# Fitting a nanobody to a fungal GST-domain protein

A largely helical surface, bordered by strands and loops, is the patch this nanobody covers on a GST C-terminal domain-containing protein from Aspergillaceae. All structures and binding outcomes here are computed, not measured.

Target: MNVFDEEKRGFTALYTPSRSEDGITVAILLELLRQPHSVHIVDKVEAINDVEARNTATLLPAIVDTADSGVKKIIDGNLITEYLLGRYDKDLKLSCPEGSNQAREVDDWLSFLNGSAHHFQPPSGDNLSGEETTPSVREVLRIYLHLEQQLQKMLTQYLVGSRLTLADLVAFPFAATADSYGLDLERFPQVTALYNRLMSEHFVRRALAAVKIA

Starting nanobody: QVQLQESGGGLVQAGGSLRLSCTVSGRDSNVLLTGWFRQAAGKGREFVAAMGSRSGGTYHTDSVKGRFTISKDSAKNTMYLQMNSLKPEDTAVYYCAHLTGGSLFYRAENYDNWGQGTQVTVSS

Co-folded model of the target and the binder:
């Protein structure tokens, strides 16, 4: 009798705008973690077809995560990755040992990527639409230039060492949506290498298909 | 049981700087985000800044963006709030707290575990 499979899988509904960098990261995480899920392309929180999620979420992307117990959790924005890793990354596929140098490097990358690409403004009153801040071309270019500089300097296969981490998954969508910003990947060899490296993974390609990016 | 302790508050003149610390005793793998809130006299707790426990993502309310910086030292299990260019309207008790669920991270009522607070007073 095999009893090592203790994971209890529920179902996760992802609601995301098309070509959302955060939405792409979440879609990749769901594939990598093998979480049963569906992807719903919506442009506004008001278009979410789950009434509780529409009334609770303020940002896109948003997830509705229903446990085997039937308990629902509604998580949005950048909190989704914290939630998914804490709940579903039991095999430590993306997690680094707490306090390690690798964990610190991942944290530094995420602080840079999130700080460069995201601005926060709480919604006023009972308006549940929220305001998601799309990065400017200048902010994305800053990300590209930093990626080029650091990857060239470090000569590593991934942003942090020789294995995939959350840093790579958060950076990748900026390369995958380059055309939205009028940026030509061919001018950025290290960003192109990151893109190609992640595109070689079946779970990445499945995620891009799910969010309808090719 | 996880406990949070704030420190580093004090009196400072406008334009000055302070660094607040939030030290965590123990661990809770369910924590999504550690946030800073502040409470001015006679007012409710208002969101200031927050940092993701695993992602390192940061959030700031507009009135402090560019002036306040949140960081962490995982080895010391401590989160910091560096406050620069302080203004009299920054005067408040500053609290750190843990978020373990919910979606409105800027709402104090969604936070579960709170520290006791540290006073920051900015004189003109």
């Amino acid at each position: 009798m095999n009893v090592f499979d203790e994971e209890k899988r529920g179902f996760t509904a992802l609601y995301t705008p098309s070509r959302s960098e955060d939405g792409i990261t979440v879609a990749i995480l769901l594939e990598l973690l093998r979480q049963p899920h569906s992807v719903h392309i919506v442009d506004k929180v008001e278009a979410i077809n789950d009434v509780e999620a529409r009334n609770t979420a303020t940002l896109l992307p948003a997830i509705v995560d229903t446990a085997d117990s039937g308990v629902k959790k509604i998580i949005d924005g950048n909190l989704i990755t914290e939630y998914l890793l804490g709940r579903y990354d039991k095999d430590l596929k993306l997690s680094c040992p707490e306090g390690s140098n690798q964990a610190r490097e991942v944290d530094d990358w995420l602080s840079f990527l999130n700080g460069s690409a995201h601005h926060f403004q709480p919604p006023s009153g009972d308006n549940l639409s929220g305001e998601e801040t799309t990065p400017s071309v200048r902010e994305v270019l800053r990300i590209y230039l930093h990626l080029e500089q650091q990857l060239q300097k470090m000569l590593t296969q991934y942003l942090v060492g020789s294995r995939l981490t959350l840093a790579d998954l958060v950076a990748f969508p900026f390369a995958a949506t380059a055309d939205s910003y009028g940026l030509d990947l061919e001018r950025f060899p290290q960003v192109t290498a990151l893109y190609n490296r992640l595109m070689s993974e079946h779970f990445v390609r499945r995620a891009l298909a799910a969010v309808k990016i090719a | 049981q996880v406990q949070l302790q704030e420190s580093g508050g004090g009196l400072v003149q406008a334009g000055g700087s302070l660094r607040l610390s939030c030290t965590v005793s123990g661990r809770d793998s369910n924590v999504l985000l550690t946030g800073w809130f502040r409470q001015a006299a006679g007012k409710g707790r208002e969101f200031v800044a927050a940092m993701g426990s695993r992602s390192g993502g940061t959030y700031h309310t507009d009135s402090v963006k560019g002036r306040f910086t949140i960081s962490k030292d995982s080895a010391k299990n401590t989160m910091y709030l560096q406050m620069n260019s302080l203004k009299p309207e920054d005067t408040a008790v500053y609290y750190c707290a843990h978020l373990t669920g919910g979606s409105l991270f800027y709402r104090a009522e969604n936070y579960d575990n709170w520290g006791q607070g540290t006073q920051v007073t900015v004189s003109s």

Numbering is sequential along each chain, not an antibody scheme. Replacements are always in the binder, and the running best begins as the starting design.

## Trial 1

Problem: Binder S29 has no persistent contact, while S55 hydrogen-bonds to target E82. What follows from S to D at position 29 and S to T at position 55?

Solution: Predicted affinity increases, and both replacements carry forward. T55 keeps the E82 bonds and adds contact with target T81 and L166, while D29 grazes target G86 and K90. Threonine's extra methyl may improve the fit, though neither replacement is tested alone.

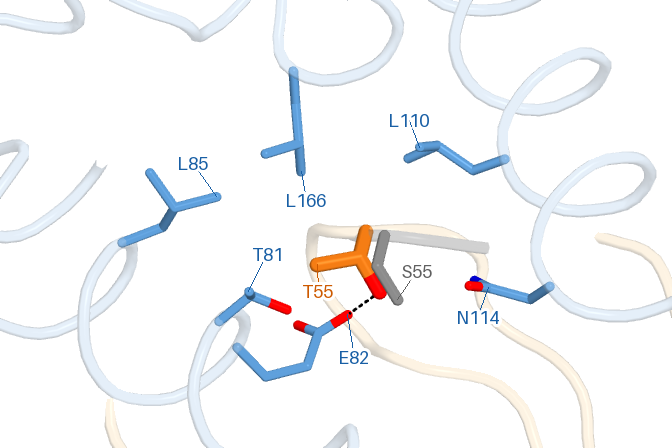
S to T at position 55 near target T81, E82 and L166, with the old side chain gray, the new orange and target residues blue. Each close-up shows one of several predicted models, with close polar atoms joined by dashes; the discussion ignores those that don't recur across predictions.

## Trial 2

Problem: Binder D28 has no lasting contact, D29 grazes target G86 and K90, T55 bonds to target E82, and L104 meets target T58. How does the design fare with D to S at positions 28 and 29, T to Y at 55 and L to I at 104?

Solution: It underperforms in silico. Y55 reaches target L85 and S95, I104 adds target T56, and neither serine engages. Y55 retains only the backbone bond to E82 and binder S53 loses its own, which may explain the decline.

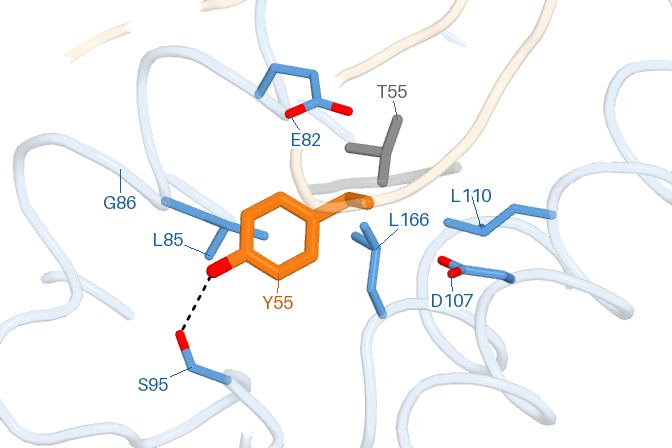
T to Y at position 55 near target E82, L85 and S95.

## Trial 3

Problem: Binder L33 rests against target L79. What does R in its place, at position 33, do?

Solution: Predicted affinity is far lower, and no reliable binding arrangement emerges. A charge pressed against hydrophobic leucine is the likely cause.

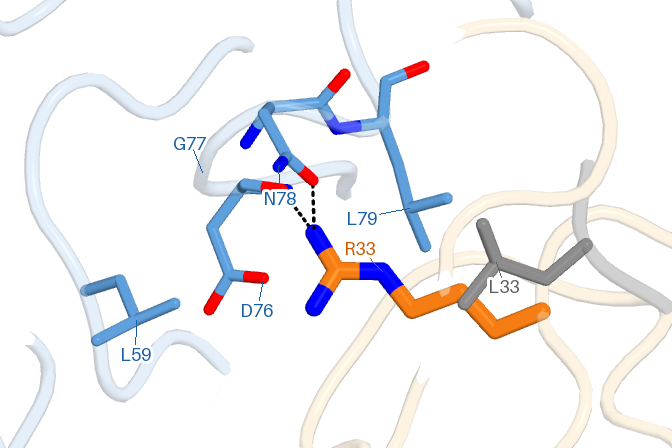
L to R at position 33 near target N78 and L79.

## Trial 4

Problem: Binder T55 touches target T81, E82 and L166. What happens with T to Y at position 55 alone?

Solution: Predicted affinity is about the same, so T55 stays. The ring meets target L85, V106 and L110 and bonds to the target backbone from L94 to C96, perhaps offsetting the lost side-chain bond to E82. Tyrosine alone therefore does not explain trial 2.

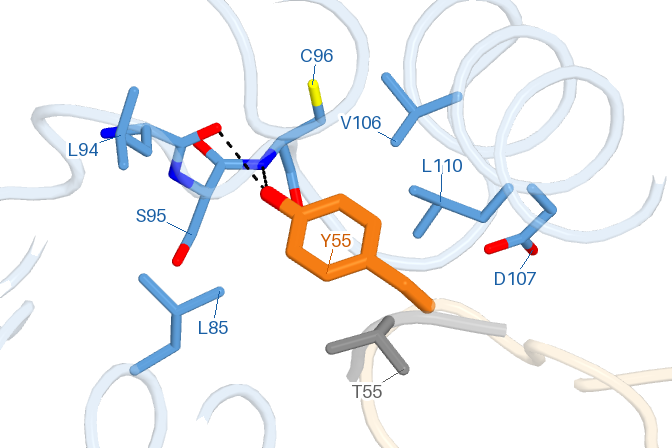
T to Y at position 55 near target L85, L94, S95 and C96.

## Trial 5

Problem: Binder L32 lies against target L79, E82 and Y83, and Y106 against target P122 and P123. Binder G52 and T58 skim target E82 and S111, respectively. What comes of L to D at position 32, G to R at 52, T to S at 58 and Y to W at 106?

Solution: The set is predicted to destabilize the complex severely, leaving its geometry uncertain. Aspartate beside target E82 or crowding by arginine could be responsible.

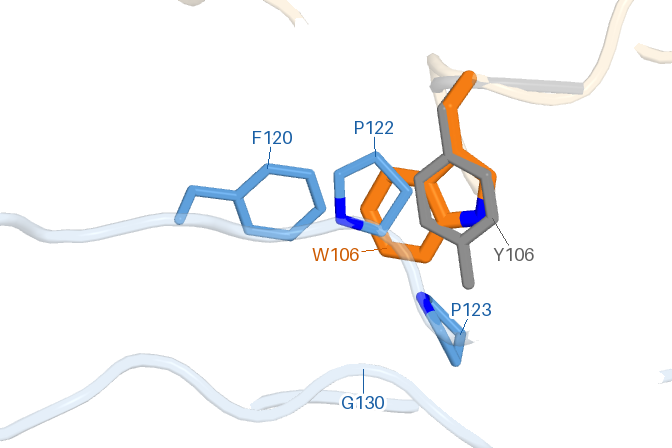
Y to W at position 106, overlaid on the earlier pose, near target P122 and P123.

## Trial 6

Problem: Binder L33 contacts target L79. How does L to Y at position 33 compare?

Solution: Predicted affinity hardly moves, and L33 stays. Tyrosine keeps L79 and also reaches target N78 and E82. The position apparently accepts a large side chain that offers an uncharged surface.

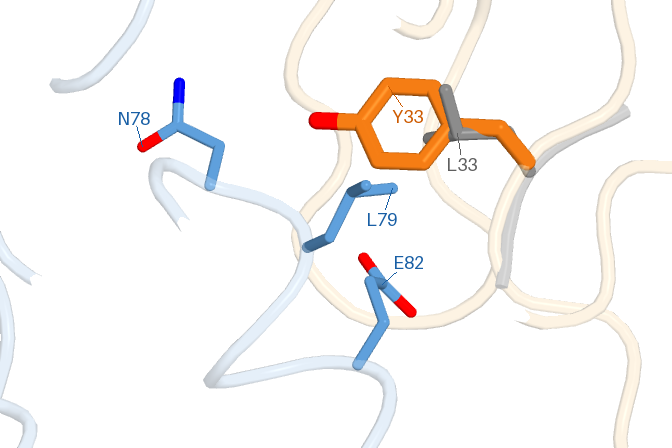
L to Y at position 33 near target N78, L79 and E82.

## Trial 7

Problem: Binder L32 meets target L79, E82 and Y83, G102 brushes target I74 to D76 and L79, F105 has no stable partner, and Y106 meets target P122 and P123. What results from L to V at position 32, G to D at 102, F to W at 105 and Y to K at 106?

Solution: Predicted affinity decreases sharply, with no dependable model of the complex. Possible causes include an acid near target D76 and the loss of a ring against the prolines.

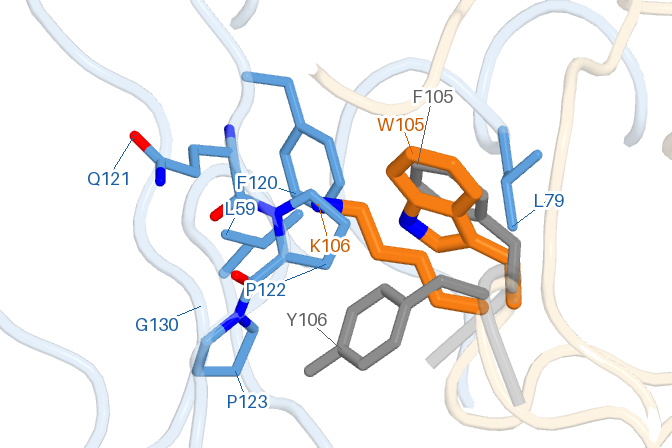
Y to K at position 106 and F to W at 105, overlaid on the earlier pose, near target F120, P122 and P123.

## Trial 8

Problem: Binder T100 lightly touches target K73, and Y106 leans on target P122 and P123. What about T to K at position 100 with Y to F at 106?

Solution: Predicted affinity is lower. F106 keeps both prolines, while K100 finds no regular partner. Repulsion from target K73 or the missing tyrosine hydroxyl may be the cost.

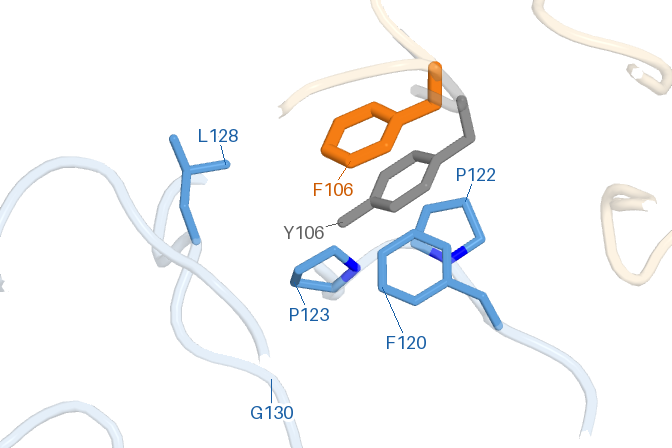
Y to F at position 106 near target P122 and P123.

## Trial 9

Problem: Binder R54 makes a backbone bond to target E82 and touches target L85 and G86, while F105 lacks a consistent contact. What do R to D at position 54 and F to D at 105 bring?

Solution: The pair underperforms badly in silico and cannot be placed reliably on the target. Target E82 and D89 plausibly repel D54, though D105 may contribute.

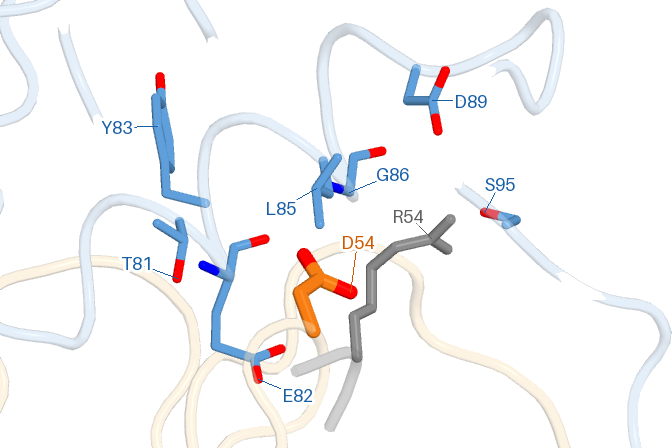
R to D at position 54, overlaid on the earlier pose, near target E82, L85 and D89.

## Trial 10

Problem: Binder G57 just reaches target N114. What is the effect of G to N at position 57?

Solution: Predicted affinity is essentially unchanged, so G57 stays. N57 hydrogen-bonds to target N78 and N114, and the binder repositions. Y59 gains a bond to target D76 but loses packing against N78, and T55 leaves target L166, so gains and losses may cancel.

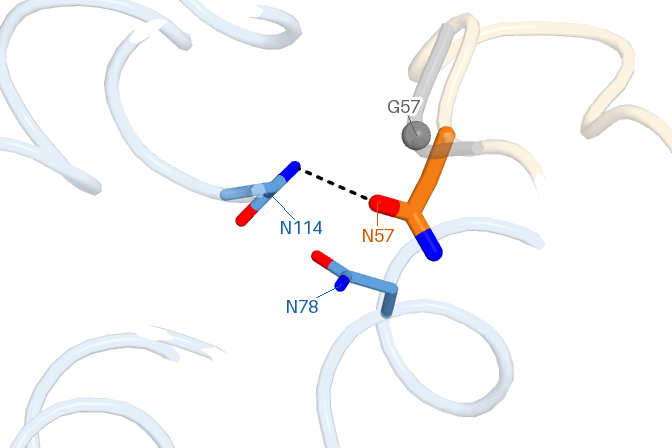
G to N at position 57 near target N78 and N114.

## Trial 11

Problem: Binder G101 grazes target L79. What does G to D at position 101 do?

Solution: It is predicted to stabilize the complex and joins the running best. D101 only brushes target K72, but binder R54 gains a salt bridge to target E82 and T55 a backbone bond to target N114, while contacts with target L166 and N78 lapse. The benefit may combine charge attraction with better seating of CDR2.

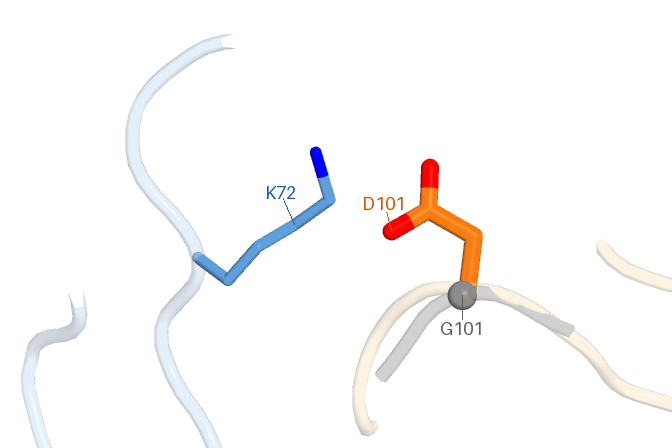
G to D at position 101 near target K72, with the old binder overlaid on the new pose.

## Trial 12

Problem: Binder S53 and R54 make backbone bonds to target E82, which R54 also salt-bridges. Binder G57 skims target N78 and N114, and G102 skims target I74 and L79. What follows from S to A at position 53, R to Y at 54, G to R at 57 and G to S at 102?

Solution: The variant performs about equally in silico and is not kept. Both backbone bonds survive, and Y54, R57 and S102 hydrogen-bond to target D89, N78 and E52, respectively. These may compensate for lost salt bridges to target E82 and E98.

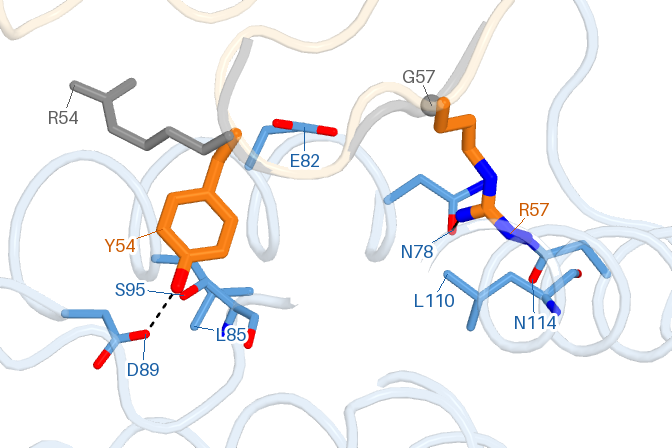
R to Y at position 54 and G to R at 57 near target N78, E82 and D89, with the old binder overlaid on the new pose.

## Trial 13

Problem: Binder L33 contacts target L79, and G102 brushes target I74 and L79. How do L to V at position 33 and G to A at 102 fare?

Solution: Predicted affinity is much lower. V33 still meets L79 and A102 makes only glancing contacts, but the binder moves and R54 loses its salt bridge to target E82. Shorter, branched valine may seat the binder poorly, although alanine's share is unknown.

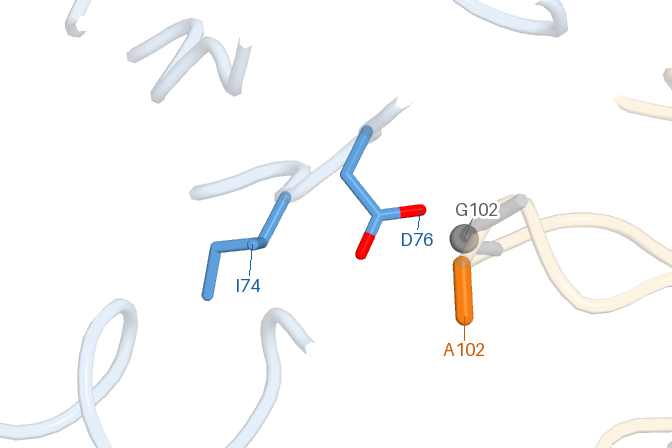
G to A at position 102 near target I74 and D76, with the old binder overlaid on the new pose.

## Trial 14

Problem: Binder R54 salt-bridges target E82, and S103 skims target K73 to I75 and L79. What comes of R to Y at position 54 with S to D at 103?

Solution: Predicted affinity decreases. Y54 keeps the backbone bond but cannot form the salt bridge, and D103 grazes only L79. Trial 12 tolerated Y54, so either aspartate suits this partly hydrophobic spot poorly or tyrosine needs compensating replacements.

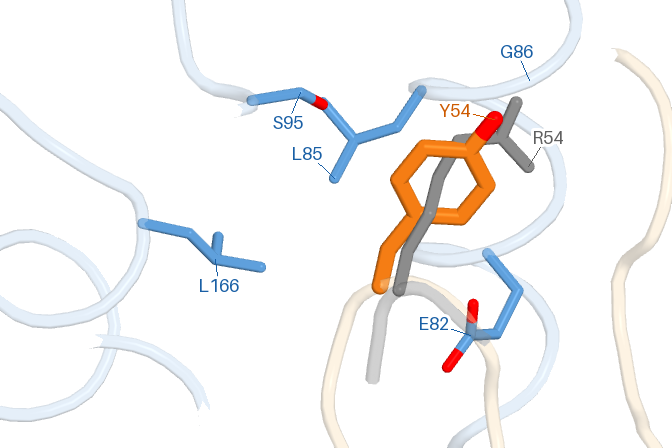
R to Y at position 54 near target E82, L85 and G86.

## Trial 15

Problem: Binder L32 meets target E82 and Y83, R54 salt-bridges E82, G56 skims E82 and target N114, and D101 brushes target K72. What happens with L to M at position 32, R to F at 54, G to Y at 56 and D to L at 101?

Solution: Predicted affinity stays level, and the running best stands. M32 adds target L79, F54 lies along target L85 and G86, Y56 bonds to target D107, and L101 meets target Y83. These contacts seem to balance the lost salt bridges from binder positions 54 and 72.

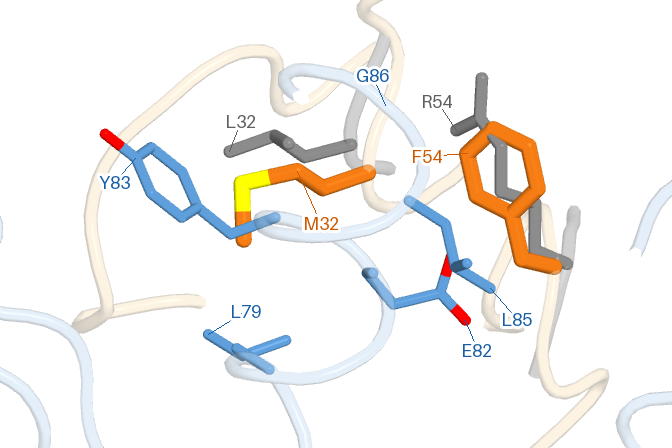
R to F at position 54 and L to M at 32 near target L79, E82, Y83 and L85.

## Trial 16

Problem: Binder G57 skims target N78 and N114, G102 skims target I74 and L79, L104 meets target T56, and F105 meets target F120. What results from G to R at position 57, G to S at 102, L to R at 104 and F to Y at 105?

Solution: Predicted affinity is far higher, and all four replacements are kept. R57 lies against target N78, R104 against target E52 and Y105 against target P122, while S102 has no lasting contact. Binder R107 gains a salt bridge to target D126. R57 and S102 also appeared in the neutral trial 12, so R104 and Y105 may matter more, perhaps by drawing CDR3 toward acidic residues, but neither is isolated.

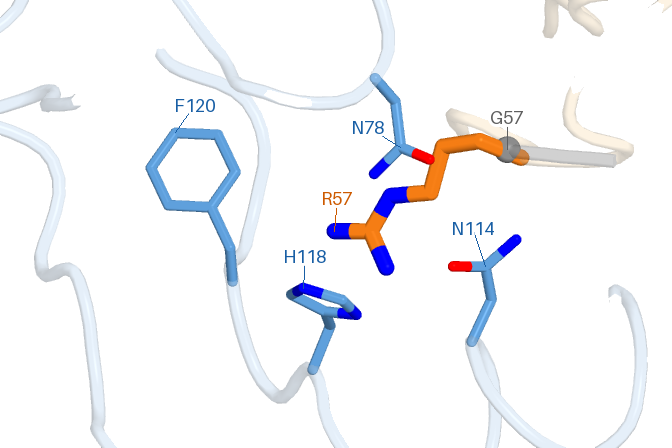
G to R at position 57 near target N78 and N114.

## What the target wants

The best design overall combines trials 1, 11 and 16 and far outperforms the start in silico.

Final nanobody: QVQLQESGGGLVQAGGSLRLSCTVSGRDDNVLLTGWFRQAAGKGREFVAAMGSRTGRTYHTDSVKGRFTISKDSAKNTMYLQMNSLKPEDTAVYYCAHLTDSSRYYRAENYDNWGQGTQVTVSS

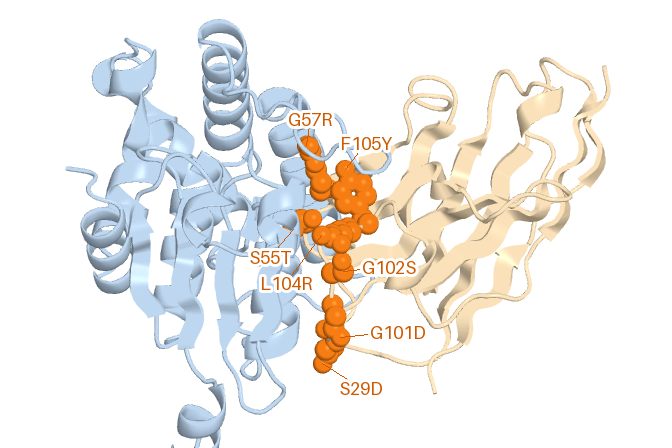
The final complex, with the target pale blue, the binder pale orange and side chains that differ from the start as orange spheres.

The predictions favor an interface centered on target E82, held by backbone bonds from binder positions 53 to 55, a salt bridge from R54 and a side-chain bond from T55. Beside it, binder positions 32 and 33 suit sizable uncharged side chains against target Y83 and L79. Rings at 54 or 55 can be tolerated but bring no net predicted gain.

Around this center, the models favor complementary charges: binder D101 with target K72 and R87, binder K72 with target D107, and binder R104 and R107 toward target E52 and D126. Tyrosines at binder positions 105 and 106 cover the target loop from P122 to L128.

The clearest thing to avoid is arginine at binder position 33. Valine there, lysine at 100 or 106, and aspartate at 32, 54, 102, 103 or 105 are also suspect, though they appear only in combinations. Extra contacts alone often leave predicted affinity unchanged when existing ones are lost in exchange.